The target is an HTH marR-type domain-containing protein from Virgisporangium.

Target sequence: MALVSDVHLARLLLRAIRAVQATYIDRLQQRGHPGVRTGHIPVFAGLDPGGTRITDLAARAGITRQMMGRLVRELVDLGYLSAESDPKDQRAVIVSMTDRGRAFGHEAGQIMGELEDEYGDLLEDPGLRTLKHGLATIIDRAAAPSAASPSA

Starting minibinder sequence: SDDAEELARRAREAEFRIFFLDLYIADVQEAYDDAPGDEPKAARLRRILANASPRENEASRTYEELIERLRR

This is the structural model for those sequences.
Amino acid sequence: MALVSDVHLARLLLRAIRAVQATYIDRLQQRGHPGVRTGHIPVFAGLDPGGTRITDLAARAGITRQMMGRLVRELVDLGYLSAESDPKDQRAVIVSMTDRGRAFGHEAGQIMGELEDEYGDLLEDPGLRTLKHGLATIIDRAAAPSAASPSA
Amino acid sequence: SDDAEELARRAREAEFRIFFLDLYIADVQEAYDDAPGDEPKAARLRRILANASPRENEASRTYEELIERLRR
Repeated sequence: MALVSDVHLARLLLRAIRAVQATYIDRLQQRGHPGVRTGHIPVFAGLDPGGTRITDLAARAGITRQMMGRLVRELVDLGYLSAESDPKDQRAVIVSMTDRGRAFGHEAGQIMGELEDEYGDLLEDPGLRTLKHGLATIIDRAAAPSAASPSA
Repeated sequence: SDDAEELARRAREAEFRIFFLDLYIADVQEAYDDAPGDEPKAARLRRILANASPRENEASRTYEELIERLRR
């Protein structure tokens, strides 16, 4: 415990989020989605609910349109995405989630729930609950509005 | 009710978007921290973060609004 108290909270949070996310990615790949690679994450992160142009996905990911086209084609071939030409602009390709893509997202949420259970066991009651409450309190304080707001 | 089921579906969709945005932001932040002295790479990673962070905030607000509506 003394060694942990020597590490600033912000450093612990950074290291913890990296560890949780690495564990999560390993499980996602092991659980029926081995064709989805870390290189595909920018594609899913860039999608809007109504669909997204490949040029916008490329800009959001910081890669060429040609490279994004390759990544999207891989995910289309795996059945997670669909890509269709915009009827108003033949050069524009709109990328959308398929039902399989949405099912993949649901499965991702299930893995996060399993990690919650494991962390609850690891930290023992009420360890995880106390940790989450403390984090939420810090987040809420940072988001608190100015006291200068006038009342009506 | 059918309205509550639709709100729940939209909330799960927002949560999925938040999850991938957070994963991506964390990966990009780690890569940025590991790229001292490689300015072309650092500039690209900064642009990615500048695009992703507002979208994560918007998705988080959408999720919170949908959850609040479900509780009422």

All structures and binding effects described here are computed predictions, not experimental measurements.

## Candidate 1

The starting binder receives F19I and G37P. F19, on helix 1, rests against target Y24, A108 and M112, while G37 lies in a loop with no lasting target contact.

Predicted binding is stronger, and this becomes the working design. I19 keeps target Y24 and A108 but loses M112, and P37 stays off the interface. The smaller side chain may fit better, or proline may stiffen the loop.

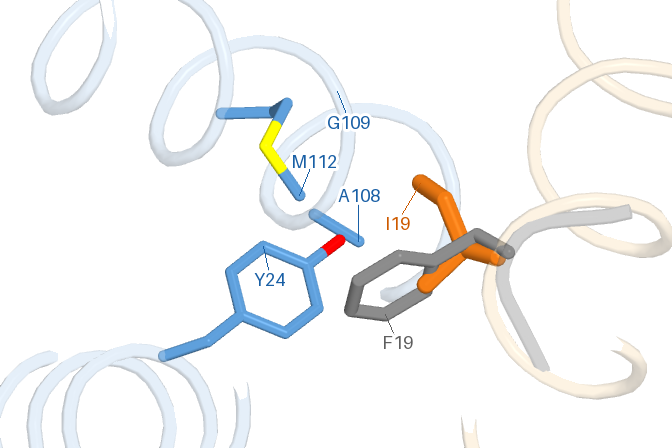
F19I beside target Y24, A108 and M112, with the old side chain gray, the new one orange and target residues blue. Throughout, dashed lines are the polar contacts of just the one model drawn; only those that persist from model to model count as bonds in the text.

## Candidate 2

F16A and I19L both alter helix 1. In the working design, F16 touches target F44, M97, F104 and G105, and I19 touches target Y24 and A108.

The pair is predicted to diminish binding and is dropped. A16 retains only target G105, while L19 adds target M112. Losing the ring's hydrophobic cover probably outweighs that gain and a new hydrogen bond from binder D27 to target Q21.

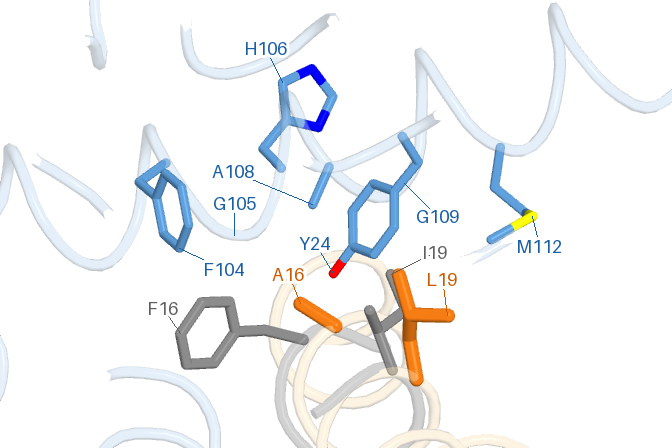
F16A and I19L near target Y24, F104, G105 and M112.

## Candidate 3

The mutations are F16D, D33E and N51G. Binder F16 sits against target F44, M97, F104 and G105, binder D33 grazes target L14, and binder N51, on helix 2, has no regular partner.

Predicted binding is much weaker, so the working design stands. The binder cannot be placed reliably, leaving its contacts unknown. A carboxylate in the hydrophobic site of F16 is a plausible cause.

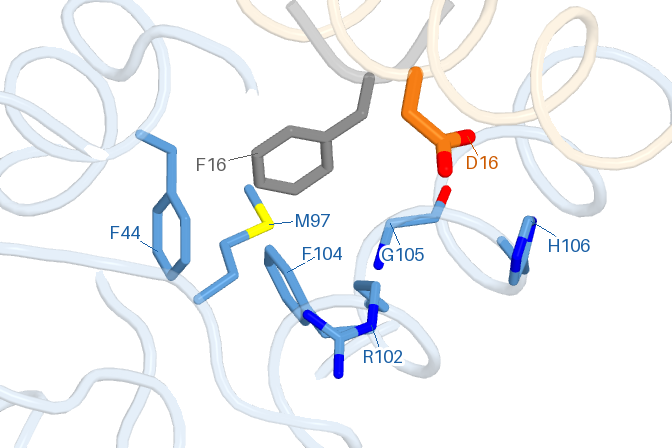
F16D among target F44, M97, F104 and G105.

## Candidate 4

This candidate combines E13H, D22S and Y24F. Binder E13 brushes target P49, and binder D22 has a backbone hydrogen bond with target Q21. The binder's Y24 touches target I41, P42 and A45 and hydrogen-bonds to the target backbone at R60 and A61.

Predicted binding is essentially unchanged, and the mutations are not kept. H13 settles against target P49, S22 loses its contact, and F24 meets target P42, A45 and A61 without hydrogen bonds. Either gains offset losses or those bonds contribute little.

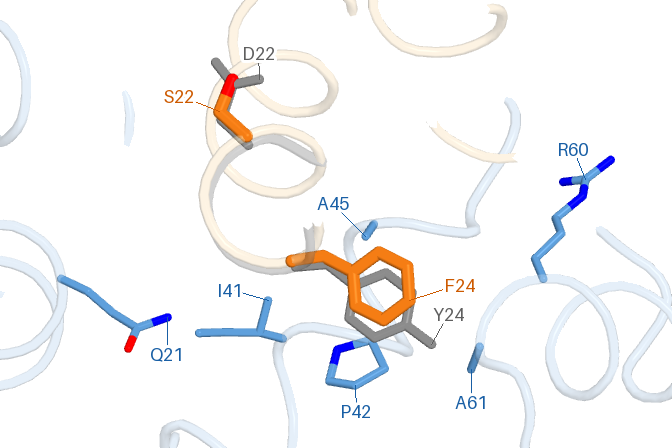
Y24F and D22S with target Q21, P42, A45, R60 and A61.

## Candidate 5

D22E and L23F change neighbors on helix 1. D22 makes the backbone bond with target Q21, and L23 lies against target Q21, Y24 and I41.

The candidate is inferior by the score and is set aside. E22 loses the bond, while F23 keeps leucine's partners and also reaches target I17 and V20. The wider contact does not explain the decline, though the ring may crowd the site or the lost bond may matter.

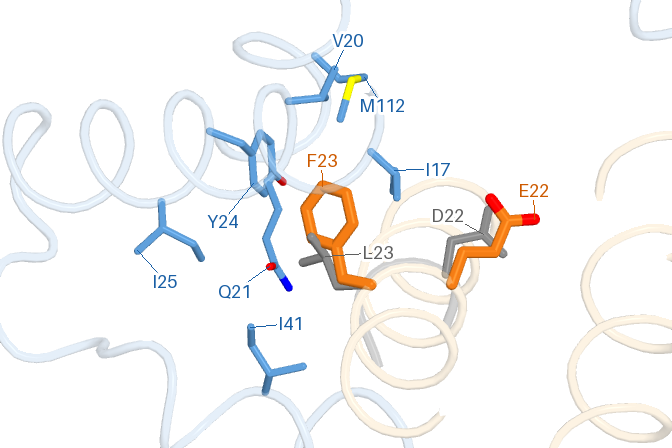
L23F and D22E near target I17, V20, Q21, Y24 and I41.

## Candidate 6

Next come L23T and Y24I. Binder L23 contacts target Q21, Y24 and I41. Binder Y24 contacts target I41, P42 and A45 and bonds to the backbone of target R60 and A61.

The pair is predicted to boost binding greatly and enters the working design. T23 stays against target Q21 and I41 and now hydrogen-bonds to target Y24. I24 preserves the nonpolar contacts without the backbone bonds. A small side chain that can pair with the target's tyrosine hydroxyl may suit position 23, although the two mutations are not separated here.

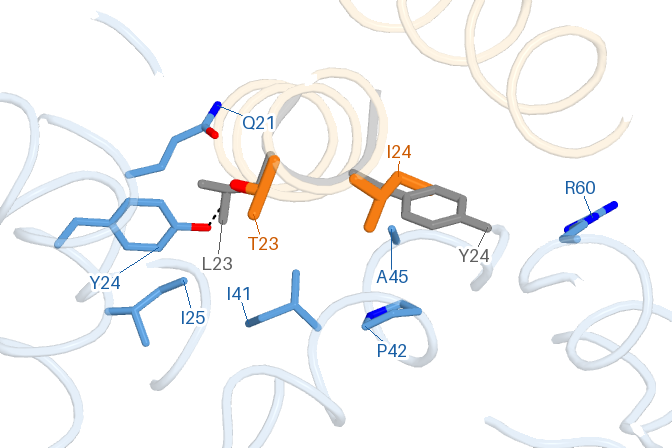
L23T and Y24I facing target Q21, Y24, I41, P42 and A45.

## Candidate 7

R9D, I24H and I48V are made together. R9 has no persistent target contact, I24 touches target I41, P42 and A45, and I48, on helix 2, touches target A61 and G62.

This candidate is superior by the score, and all three mutations carry forward. H24 contacts target P42, A45 and A61 and hydrogen-bonds to the backbone of target R60, while V48 keeps only target A61. Histidine may help by offering a polar bond from a compact ring, but the other mutations could contribute.

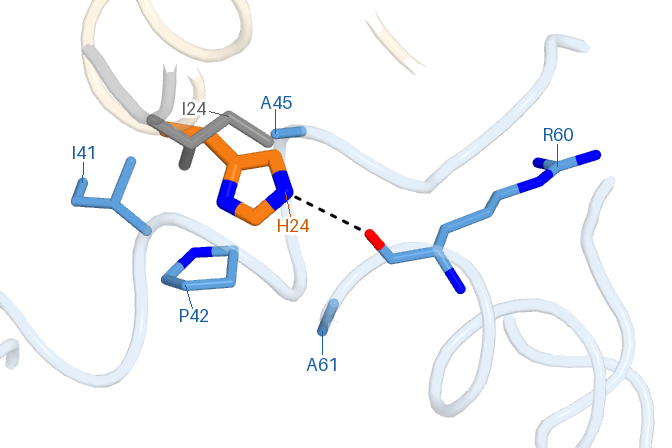
I24H with target I41, P42, A45, R60 and A61.

## Candidate 8

The mutations are E15K and T23F. E15 only skims target G109, whereas T23 touches target Q21 and I41 and bonds to target Y24.

Predicted binding is far weaker, and neither is kept. K15 gains a hydrogen bond to the backbone of target G109. F23 spreads to target I17, V20 and M112 but loses the bond to target Y24, and binder F20 slips off target G105 and A108. Bulk at position 23 may both remove a polar anchor and unseat the helix.

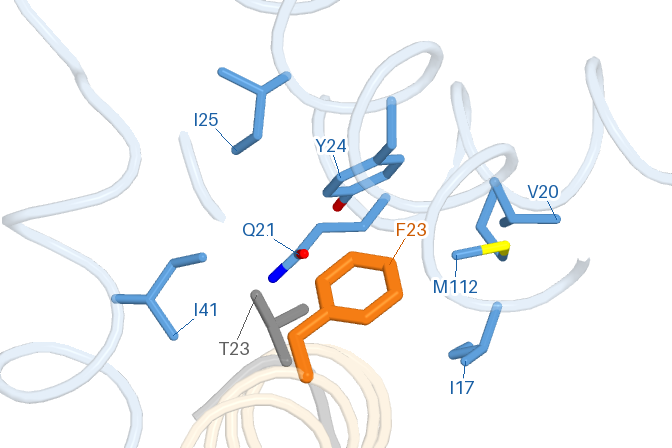
T23F among target I17, V20, Q21, Y24, I41 and M112.

## Candidate 9

E15D is paired with V48L. E15 makes marginal contact with target G109, and V48 leans on target A61.

The pair is predicted to diminish binding sharply and is discarded. No dependable bound arrangement emerges, so contacts cannot explain why such conservative substitutions cost so much.

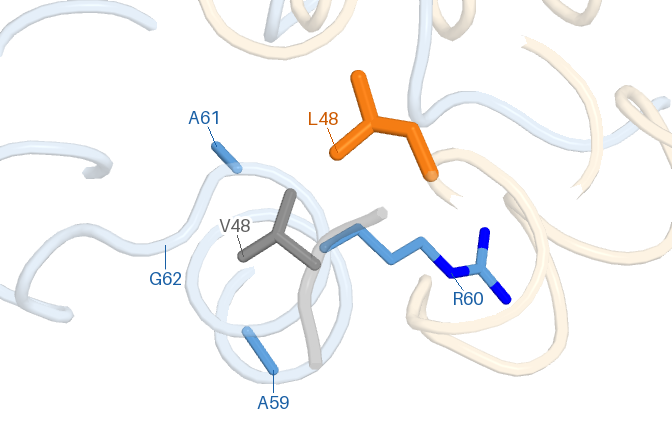
V48L overlaid on the working design's pose, near target R60, A61 and G62.

## Candidate 10

L21V and R55P involve both helices. L21 touches target A45. R55, on helix 2, hydrogen-bonds to the backbone of target A45 and G46, forms a salt bridge with target D48, and lies against target G46 and the similarly charged R60.

The candidate is far inferior by the score and is dropped. Its placement is uncertain. Proline cannot make arginine's polar contacts and tends to break helices, making it the likelier cause.

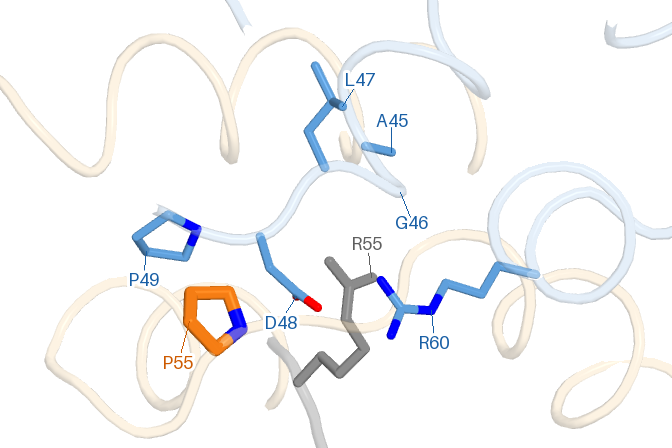
R55P overlaid on the working design's pose, by target A45, G46, D48 and R60.

## Candidate 11

This candidate carries F20H and E30R. F20 nestles among target I41, F44, A45, F104, G105 and A108, and binder E30 forms a salt bridge with target R18.

Predicted binding is much weaker, and the working design is retained. There is no trustworthy model of the complex. Either mutation could be responsible, since histidine brings polarity into a hydrophobic pocket and arginine would face another positive charge.

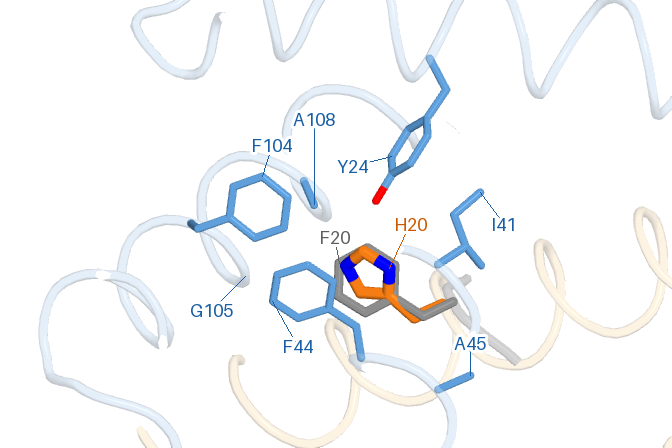
F20H surrounded by target I41, F44, A45, F104 and A108.

## Candidate 12

R17Y and R55K replace two binder arginines. R17 rests on target P49, and R55 engages target D48 and the backbone of target A45 and G46.

The mutations are predicted to diminish binding greatly and are not adopted. The binding geometry is unresolved. Lysine keeps the charge but may lack the reach and branched hydrogen bonding needed at position 55, though Y17 could also be at fault.

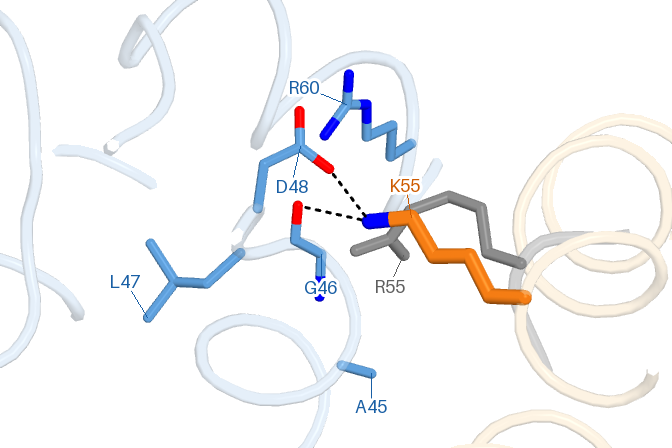
R55K near target A45, G46, D48 and R60.

## Candidate 13

R12K accompanies T23L, which restores the starting leucine. R12 lightly brushes target H106, and T23 holds the hydrogen bond to target Y24.

By the score this is far inferior, so the working design stands. K12 now rests against target H106. L23 touches target Q21, Y24 and I41 without the bond, binder F20 loses target G105 and A108, and binder H24 loses target A61. The resemblance to candidate 8 suggests that threonine matters, although R12K is a confounder.

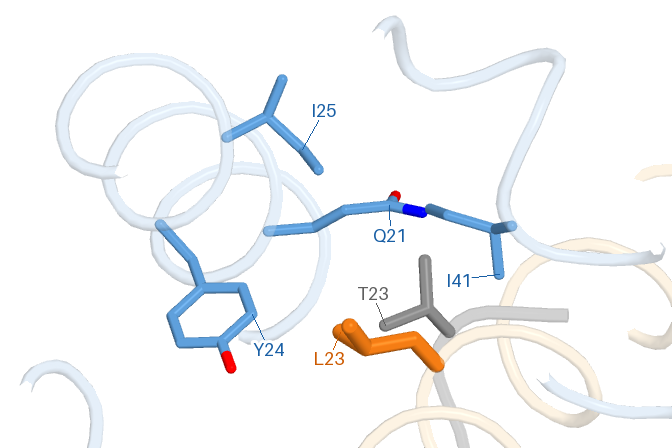
T23L beside target Q21, Y24, I25 and I41.

## Candidate 14

The mutations are F20M and D22E. F20 occupies the pocket around target F44 and F104, and D22 has its backbone bond with target Q21.

Predicted binding is far weaker, and both are dropped. E22 keeps the bond. M20 touches target Y24, I41, F44 and A45 but no longer F104, G105 or A108, suggesting that a flexible chain fills this pocket less well than a flat ring.

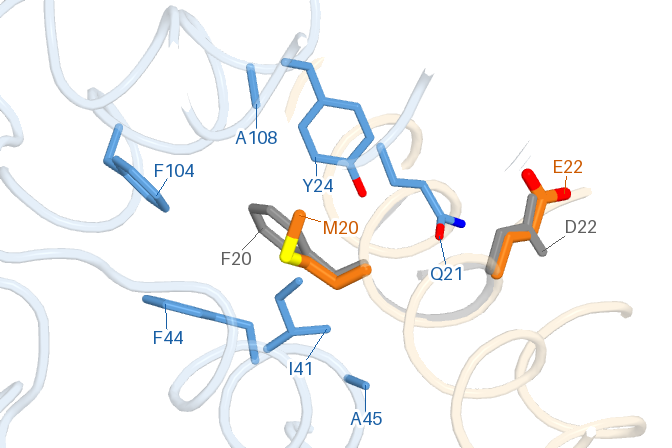
F20M and D22E with target Q21, Y24, I41, F44 and F104.

## Candidate 15

R17L and R55H are introduced together. R17 contacts target P49, while R55 pairs with target D48 and bonds to the backbone of target A45 and G46.

The pair is predicted to diminish binding substantially and is set aside. The binder finds no well-defined position. Histidine, shorter and mostly neutral, probably cannot maintain the salt bridge, but the loss of R17 may also count.

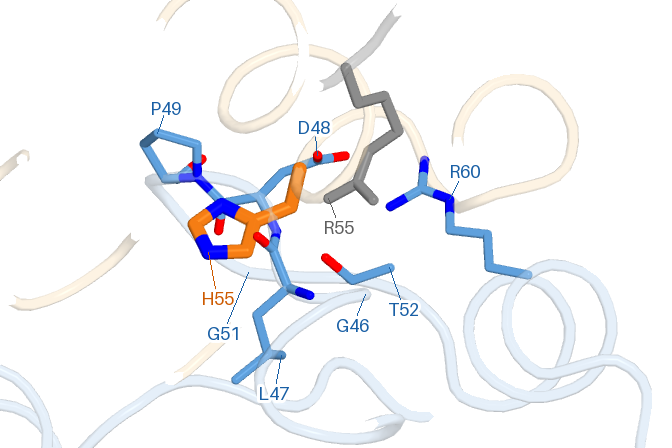
R55H overlaid on the working design's pose, near target G46, D48 and R60.

## Candidate 16

This candidate combines E15V and T23D. E15 grazes target G109, and T23 sits by target Q21 and I41 while bonding to target Y24.

It is far inferior by the score and is not kept. The predicted complex is too uncertain to assign contacts. Burying a charge beside target I41 may be costly where a neutral hydroxyl fits, and the effect of V15 is unknown.

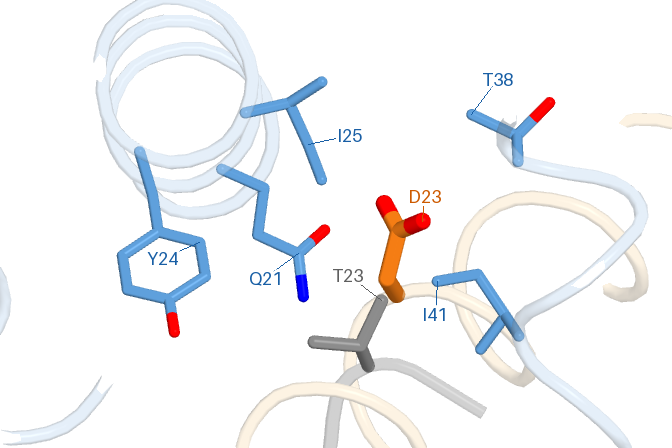
T23D among target Q21, Y24, T38 and I41.

## Candidate 17

F20M is now paired with L21K. F20 fills the pocket at target F44 and F104, and L21 covers target A45.

Predicted binding is much weaker, leaving the working design in place. Unlike candidate 14, this one yields no reliable placement, hinting that a charge near target A45 compounds the loss of the ring.

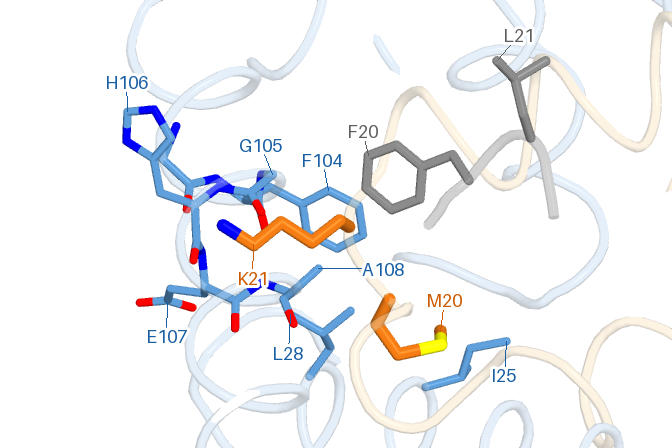
F20M and L21K overlaid on the working design's pose, with target F104, G105 and A108.

## Candidate 18

The mutations are E15A, I19V and E30L. In the working design, E15 skims target G109, I19 touches target Y24 and M112, and E30 forms the salt bridge with target R18.

Together they are predicted to diminish binding greatly, and none is kept. A15 has no lasting contact, V19 retains isoleucine's partners, and L30 touches target L14 and R18 without charge pairing. The lost salt bridge is the most visible explanation, though every candidate that replaces E15 also fares poorly.

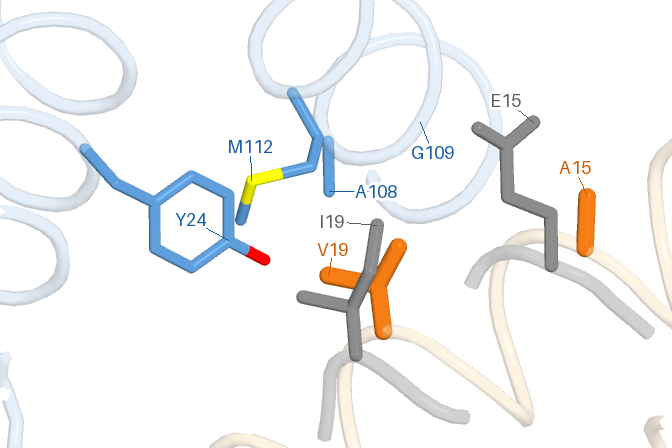
I19V and E15A near target Y24, A108, G109 and M112.

## What the predictions favor

The best design overall is candidate 7, with far stronger predicted binding than the start and a confidently modelled interface. It carries R9D, F19I, L23T, Y24H, G37P and I48V.

Final sequence: SDDAEELADRAREAEFRIIFLDTHIADVQEAYDDAPPDEPKAARLRRVLANASPRENEASRTYEELIERLRR

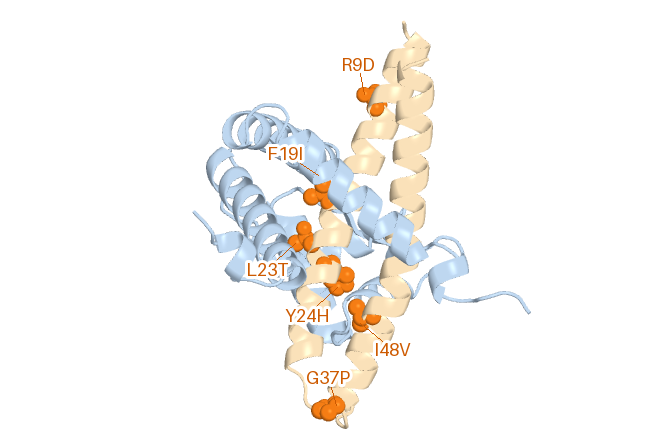
The final complex, with the target pale blue, the binder pale orange and side chains that differ from the start as orange spheres.

The predictions favor a hydrophobic face on binder helix 1. It has phenylalanine at 16 near target M97 and G105, phenylalanine at 20 in the pocket around target F44 and F104, isoleucine at 19 against target Y24 and M112, and leucine at 21 over target A45. Beside these, compact hydrogen-bonding residues do best: threonine at 23 for target Y24, and histidine at 24 for the backbone of target R60. Position 24 appears the more tolerant of the two.

Around that face, the favored charges are glutamate at 30, opposite target R18, and arginine at 55, reaching target D48 and the nearby backbone. Binder E15, R17 and V48 are safest left alone, although their contacts do not show why.

The predictions argue against small or polar residues at 16, loss of phenylalanine at 20, bulk or charge at 23, and disruption of either salt bridge. Touching more of the target does not by itself strengthen predicted binding. Because every candidate changes several residues, each single-position preference remains an inference.